Student: One arginine catches my eye on this target, a PemK/MazF-family toxin from Chloroflexota: it is the only charged residue on the strands of the binding site, with mostly greasy neighbours. The binder is a nanobody. Here are the two chains.
Target: MLERGDIVLARFPFTDRTGTKVRPVLILAEVPGPHRDFLVMFISSQLKQALAGINVILDTAHPAFLRTGLKTASVFKVAKVASLSESLIVGPIGQLDDEMFQVLIGRLVHLLQTGQLPTAD
Starting nanobody: EVKLVESGGGLVQPGGSLRLSCAASGSDIPPLFWGWYRQTPGKQRDLVADIFGERNIYYGDSVKGRFTISRDNTKNTVYLQMNSLKPEDTAVYYCYGLVGAFDEYWGQGTQVTVSS

Tutor: That is Arg11, and in the starting model the binder's Asp50, in CDR2, forms a salt bridge with it. Around it, the binder's Phe52 covers the target's Leu9, Val90, Gly91 and Ile93, while Phe102, in CDR3, reaches Pro24, Ile43 and the loop near Leu70. Residues are counted straight along each chain. Everything we discuss is computed, not measured: a structure prediction model builds each variant, and its own confidence in the interface stands in for a change in binding.

Student: Then the starting design is our baseline. Before I put L98Y on the order sheet, tell me: does it hurt binding?

Tutor: Yes, predicted binding suffers badly, so the baseline stays. Leu98, in CDR3, rests against the target's Leu9. Tyr98 keeps that contact and adds Val22, and the binder's Ala101 gains Lys71. More contacts don't mean a better interface here; perhaps the larger, more polar side chain suits this greasy spot poorly.

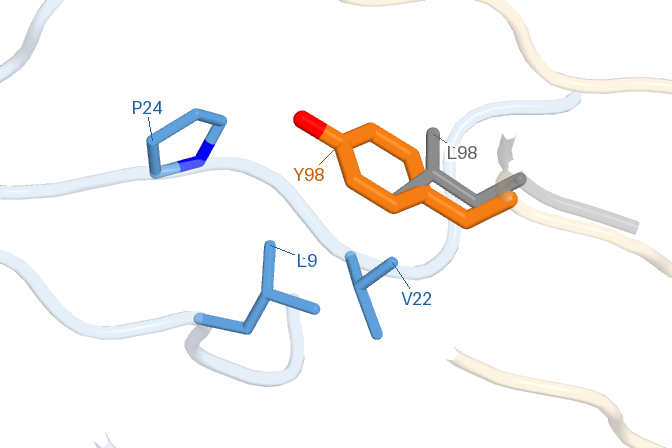
L98Y in close-up, with the old side chain in gray, the new one in orange and the target's Leu9, Val22 and Pro24 in blue. Dashes in these pictures mark polar contacts in a single prediction; the description keeps to bonds found in a majority of the models.

Student: Would it be possible to tell me how binding shifts, if at all, with F52R?

Tutor: It shifts sharply downward in the prediction, and the baseline is kept. Phe52 lies on Leu9, Val90, Gly91 and Ile93 of the target. The model can't place Arg52 with any confidence, probably because a positive charge gains little among nonpolar residues.

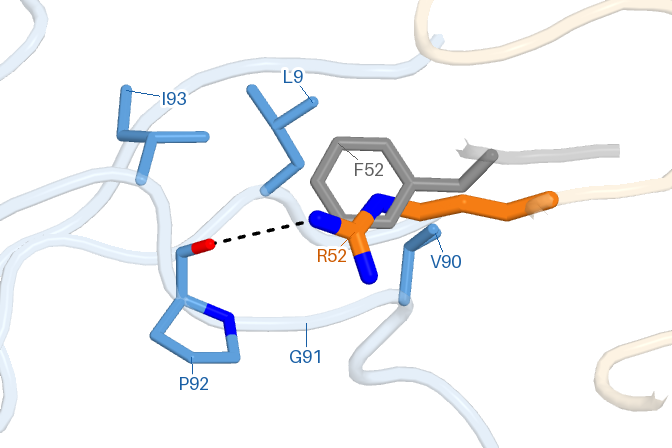
F52R in close-up, with the target's Leu9, Val90, Gly91, Pro92 and Ile93.

Student: True or false: F52G makes a weaker binder.

Tutor: True, and by a large margin, as modelled. The baseline doesn't change. Glycine has no side chain to replace the phenylalanine's cover over Leu9, Val90, Gly91 and Ile93, and no reliable placement emerges. Lost nonpolar bulk is the likely reason.

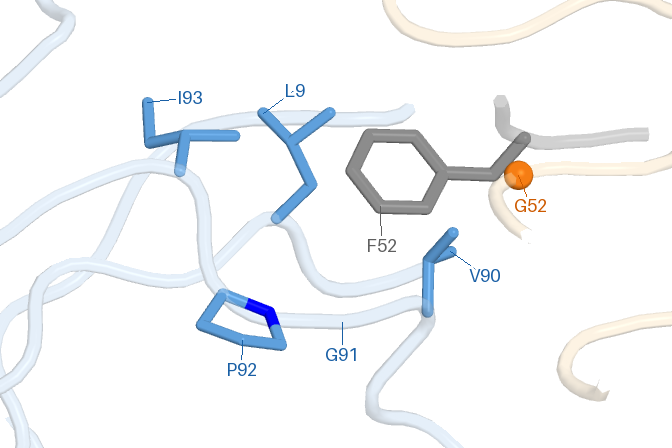
F52G in close-up, with the target's Leu9, Val90, Gly91, Pro92 and Ile93.

Student: Is F102L likely to gain or lose affinity?

Tutor: Likely to lose a lot, by the prediction, so we keep the baseline. Phe102 has the widest reach in the binder: the target's Pro24, Ile43, Ser44, Ser45, Leu70, Thr72 and Ser74. Leu102 is still nonpolar, but its position is uncertain. It may simply be too small, without a ring, to fill that space.

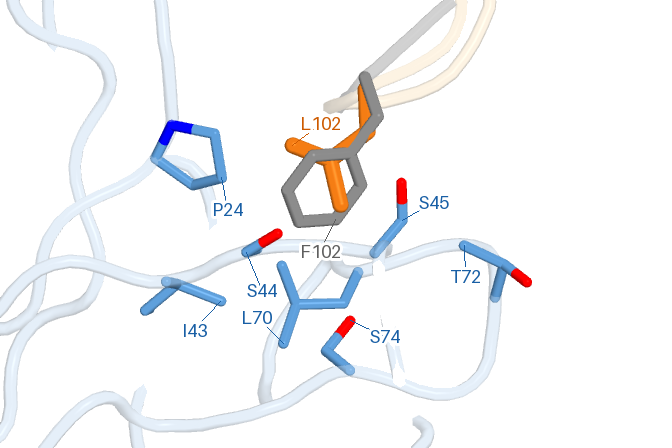
F102L in close-up, with the target's Pro24, Ile43, Ser44, Ser45, Leu70, Thr72 and Ser74.

Student: Back to CDR2. Does F52W hurt binding?

Tutor: Yes, the predicted loss is large, and the baseline stands. Tryptophan is aromatic and mostly nonpolar, like the phenylalanine it replaces, yet the model finds no trustworthy position for it against Leu9, Val90, Gly91 and Ile93. Excess size is a reasonable suspect.

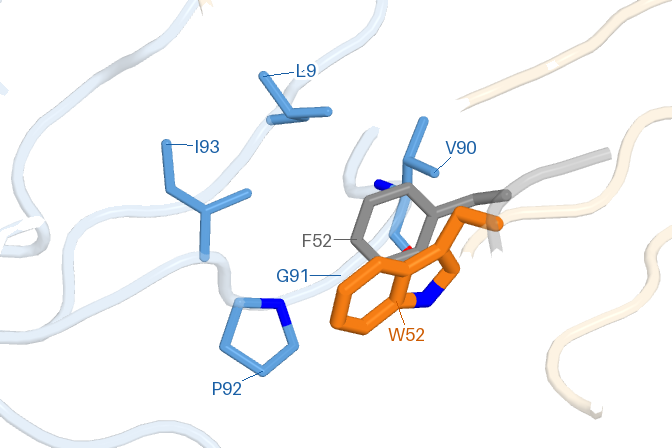
F52W in close-up, with the target's Leu9, Val90, Gly91, Pro92 and Ile93.

Student: And how does binding shift with D50Y, right at that arginine?

Tutor: Far downward, the model expects, so the baseline remains. Asp50 holds Arg11 through opposite charges. Tyrosine carries no negative charge, so the salt bridge is gone, and Tyr50 has no dependable placement. Losing that charge pairing probably matters most.

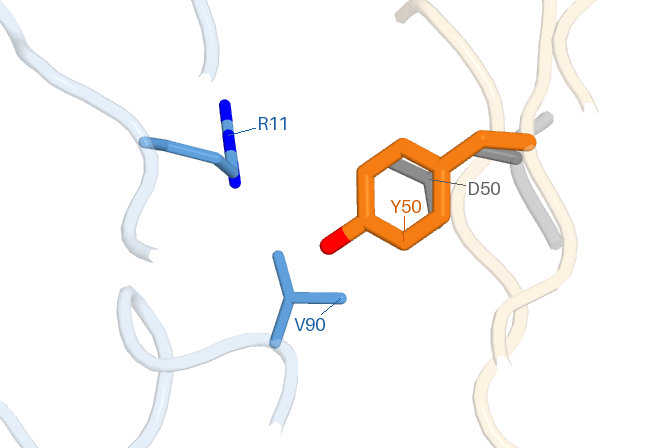
D50Y in close-up, with the target's Arg11 and Val90.

Student: True or false: Y58E weakens the binder. Its neighbour is Arg11 too.

Tutor: True, and the computed drop is large; the baseline is unchanged. Tyr58, also in CDR2, lies against Arg11. A glutamate there could in principle attract the arginine, but the model can't settle Glu58. The aromatic ring may be what counts, since Asp50 already supplies the negative charge.

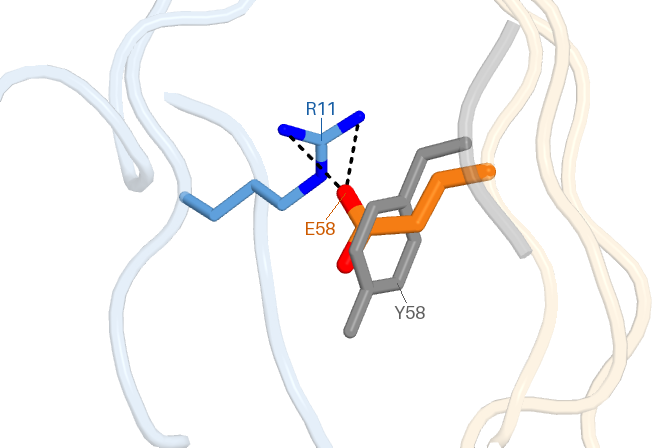
Y58E in close-up, with the target's Arg11.

Student: Now a step with four replacements: L32K+F52W+Y58I+L98M. Likely to gain or lose affinity?

Tutor: Likely to lose much of it, by the prediction, and the baseline holds. In the baseline, Leu32 and Leu98 touch Leu9, Phe52 covers Leu9, Val90, Gly91 and Ile93, and Tyr58 meets Arg11. None of the four new side chains is placed confidently. F52W alone already costs a great deal, so we can't tell what the other three contribute.

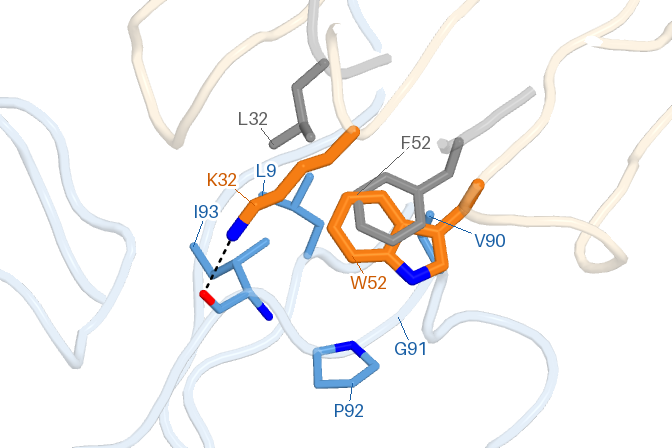
F52W and L32K from the four-replacement step in close-up, with the target's Leu9, Val90, Gly91, Pro92 and Ile93.

Student: In CDR3, does Y96D hurt binding?

Tutor: Yes, severely, according to the model, so the baseline stays put. Tyr96 rests on the target's Val22. Asp96 is smaller, charged and without a ring, and its position can't be pinned down. A charge is probably a poor substitute beside a valine.

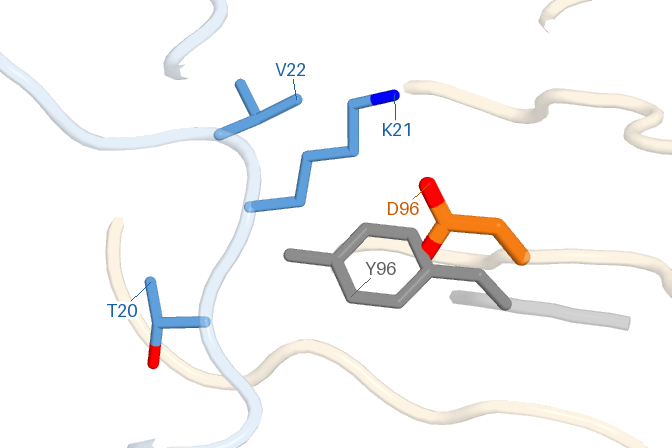
Y96D in close-up, with the target's Thr20, Lys21 and Val22.

Student: How does binding shift with L32Y, in CDR1?

Tutor: Downward in the prediction, plainly but less drastically, and the baseline is retained. Leu32 touches Leu9. Tyr32 keeps that and adds Ile93, while the binder's Ala101 picks up Pro24. Those gains don't pay off; the bulkier ring may fit less well than the compact leucine.

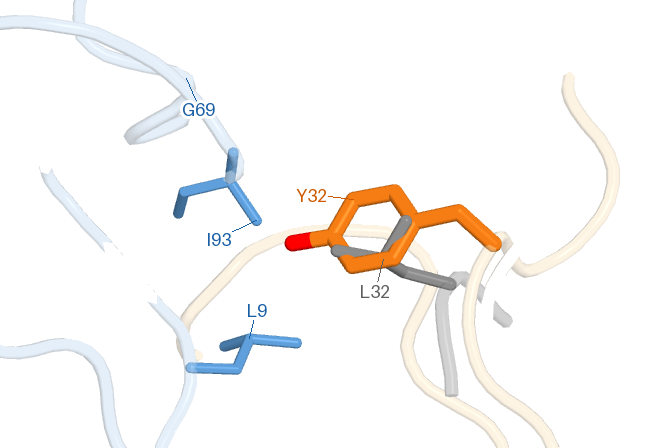
L32Y in close-up, with the target's Leu9, Gly69 and Ile93.

Student: True or false: F52Y makes a weaker binder. It looks like a gentle replacement.

Tutor: True, it is predicted to be plainly weaker, and the baseline survives. Tyr52 keeps all of Phe52's contacts, adds Pro92, and its side chain hydrogen-bonds to that proline's backbone. On contacts alone you'd expect a gain. Perhaps the added polar group is unwelcome in such a greasy patch.

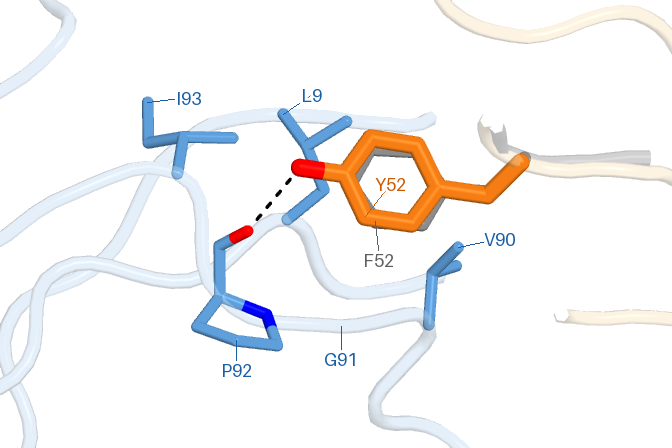
F52Y in close-up, with the target's Leu9, Val90, Gly91, Pro92 and Ile93.

Student: What about L32F, a ring without the polar group: gain or lose affinity?

Tutor: Likely to lose, to a clear but not extreme degree in the model, so the baseline isn't replaced. Phe32 still touches Leu9. Elsewhere in the binder, Ala101 gains Pro24 and Phe102 lets go of Leu70. As with Tyr32, the ring's extra bulk is a plausible cause.

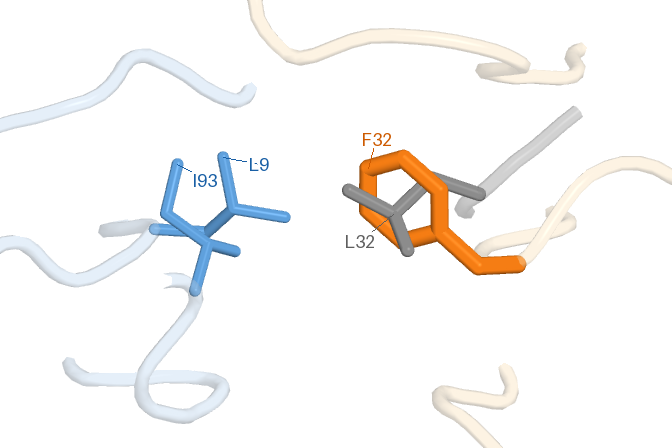
L32F in close-up, with the target's Leu9 and Ile93.

Student: Does Y58R hurt binding?

Tutor: Yes, predicted binding is plainly worse, and the baseline carries on. Arg58 brings a positive charge close to the positive Arg11, where Tyr58 offered a neutral ring. Its side chain does hydrogen-bond to the backbone of the target's Ser87, but that seems not to compensate for the likely repulsion.

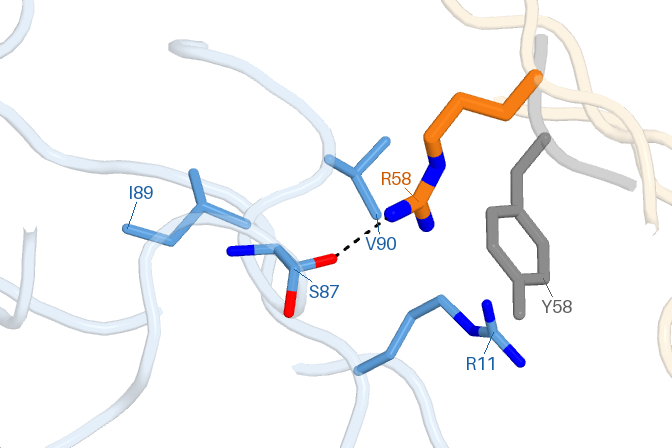
Y58R in close-up, with the target's Arg11, Ser87, Ile89 and Val90.

Student: How does binding shift with F52E?

Tutor: Strongly downward, as computed, leaving the baseline as it is. Glu52 has no reliable place over Leu9, Val90, Gly91 and Ile93, which Phe52 covers. A negative charge probably suits these nonpolar neighbours no better than arginine's positive one.

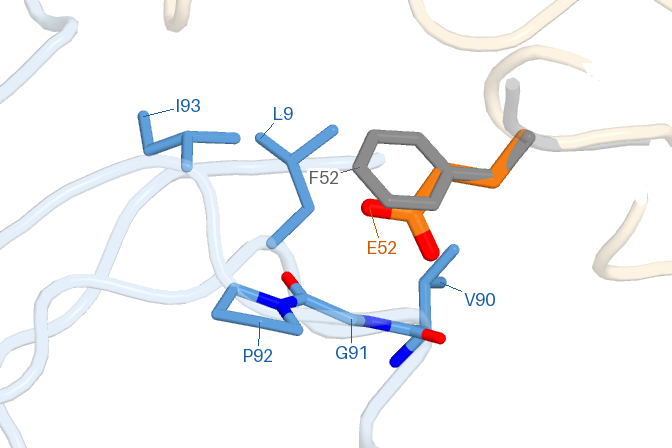
F52E in close-up, with the variant laid onto the earlier design's pose and the target's Leu9, Val90, Gly91, Pro92 and Ile93.

Student: True or false: D50E weakens the binder, even though it keeps the charge.

Tutor: True, the model expects a plain loss, so the baseline stays. Glu50 still forms the salt bridge with Arg11, but the binder's Tyr58 loses its contact with that arginine. The binder's Arg45 gains Thr18, including a hydrogen bond to its backbone, and Ala101 gains Pro24. Glutamate's extra length may disturb the arrangement around Arg11.

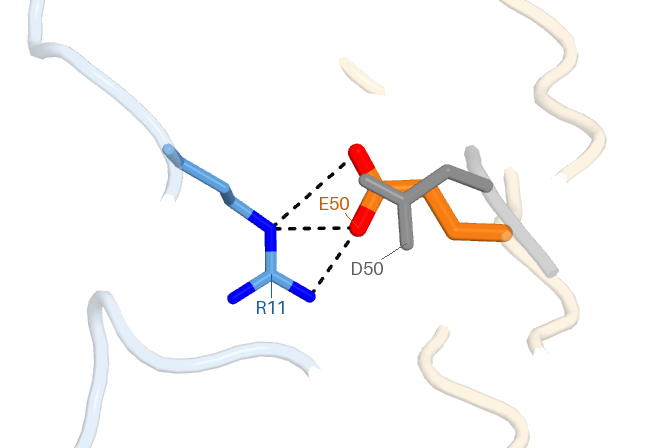
D50E in close-up, with the target's Arg11.

Student: In CDR1, is F33Y likely to gain or lose affinity?

Tutor: Likely to gain, by a plain margin in the prediction, so F33Y joins the baseline. Tyr33 keeps Phe33's contacts with Val22 and Val90, and Ala101 now meets Pro24. The contacts don't really explain the gain: that same Ala101 contact appears in L32Y, L32F and D50E, which all do worse.

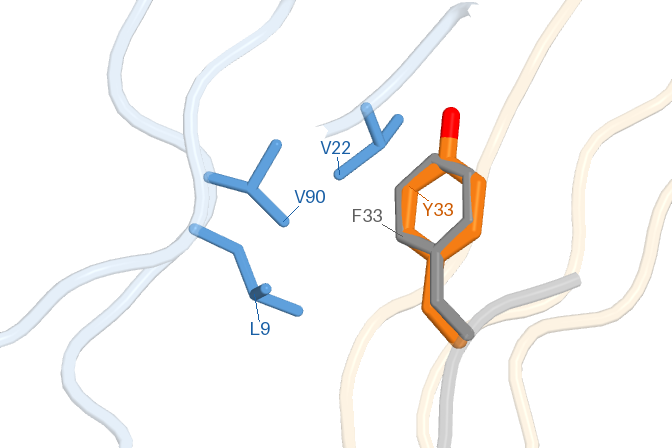
F33Y in close-up, with the target's Leu9, Val22 and Val90.

Student: With Tyr33 in place, does A101P hurt binding?

Tutor: No, it is predicted to help plainly, and the baseline now carries both replacements. Ala101, in CDR3, touches Pro24 and Leu70. Pro101 keeps both and adds Lys71 and Ile93. The larger nonpolar side chain probably offers more surface to the target.

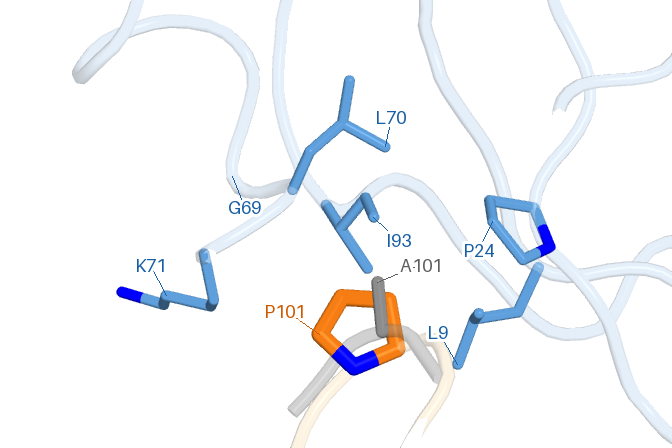
A101P in close-up, with the target's Leu9, Pro24, Gly69, Leu70, Lys71 and Ile93.

Student: Next, a joint step: F52M+N56Y+G100N+E104D. How does binding shift?

Tutor: Upward, plainly, in the prediction, and all four enter the baseline. Met52 keeps Leu9, Val90, Gly91 and Ile93 but drops Pro92, which Phe52 had come to touch. Asn56 had a side-chain hydrogen bond to Val90's backbone; Tyr56 instead covers Val90, Gly91 and Pro92. Gly100 had no steady contact, while Asn100 meets Lys71. Glu104 only grazed Lys21; Asp104 hydrogen-bonds to Thr20. The binder's Gln44 also gains Thr15, though Pro101 loses Lys71 and Ile93, and Phe102 loses Leu70. Tyr56's broad nonpolar contact may help, but the four arrive together, so none can claim the credit.

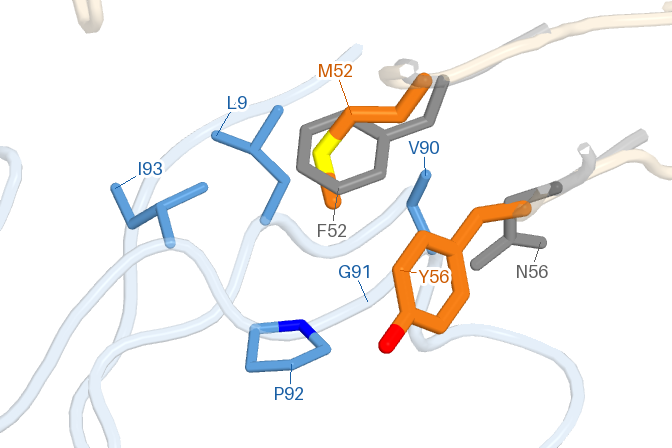
F52M and N56Y from the four-replacement step in close-up, with the target's Leu9, Val90, Gly91, Pro92 and Ile93.

Student: So which design is best overall?

Tutor: This one, with F33Y, A101P and those four joint replacements. It is predicted to be far better than the start, with a confidently modelled interface, though whether it really binds is unknown.
Best design: EVKLVESGGGLVQPGGSLRLSCAASGSDIPPLYWGWYRQTPGKQRDLVADIMGERYIYYGDSVKGRFTISRDNTKNTVYLQMNSLKPEDTAVYYCYGLVNPFDDYWGQGTQVTVSS

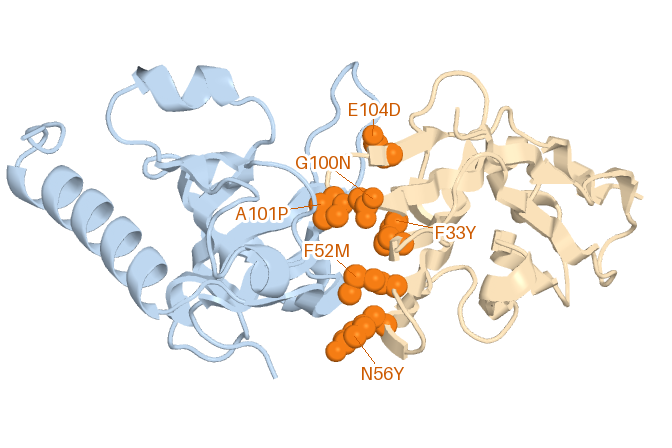
The whole final complex, with the target in pale blue, the binder in pale orange and the side chains that differ from the start as orange spheres.

Student: What, then, does this target want from a binder?

Tutor: The predictions favor an aspartate at 50 to pair with Arg11, with glutamate a weaker stand-in, and a tyrosine at 58 beside it; arginine and glutamate both do worse there. Over Leu9, Val90, Gly91 and Ile93, position 52 wants a mid-sized nonpolar side chain. Phenylalanine serves well, and methionine works at least alongside its three partners. Avoid charge, glycine or tryptophan there, and expect tyrosine to cost something.

Against Leu9, keep leucine at 32 and 98, since the rings tried there do worse. Tyrosine is favored at 33, near Val22 and Val90, and at 96, where aspartate fails. Keep phenylalanine at 102 for the stretch from Pro24 to Ser45, because leucine falls well short, and proline at 101 for Pro24 and Leu70. Tyr56, Asn100 and Asp104 look useful around Pro92, Lys71 and Thr20, but they are tested only together. Above all, don't just count contacts: several replacements here add some and are still predicted to bind less well.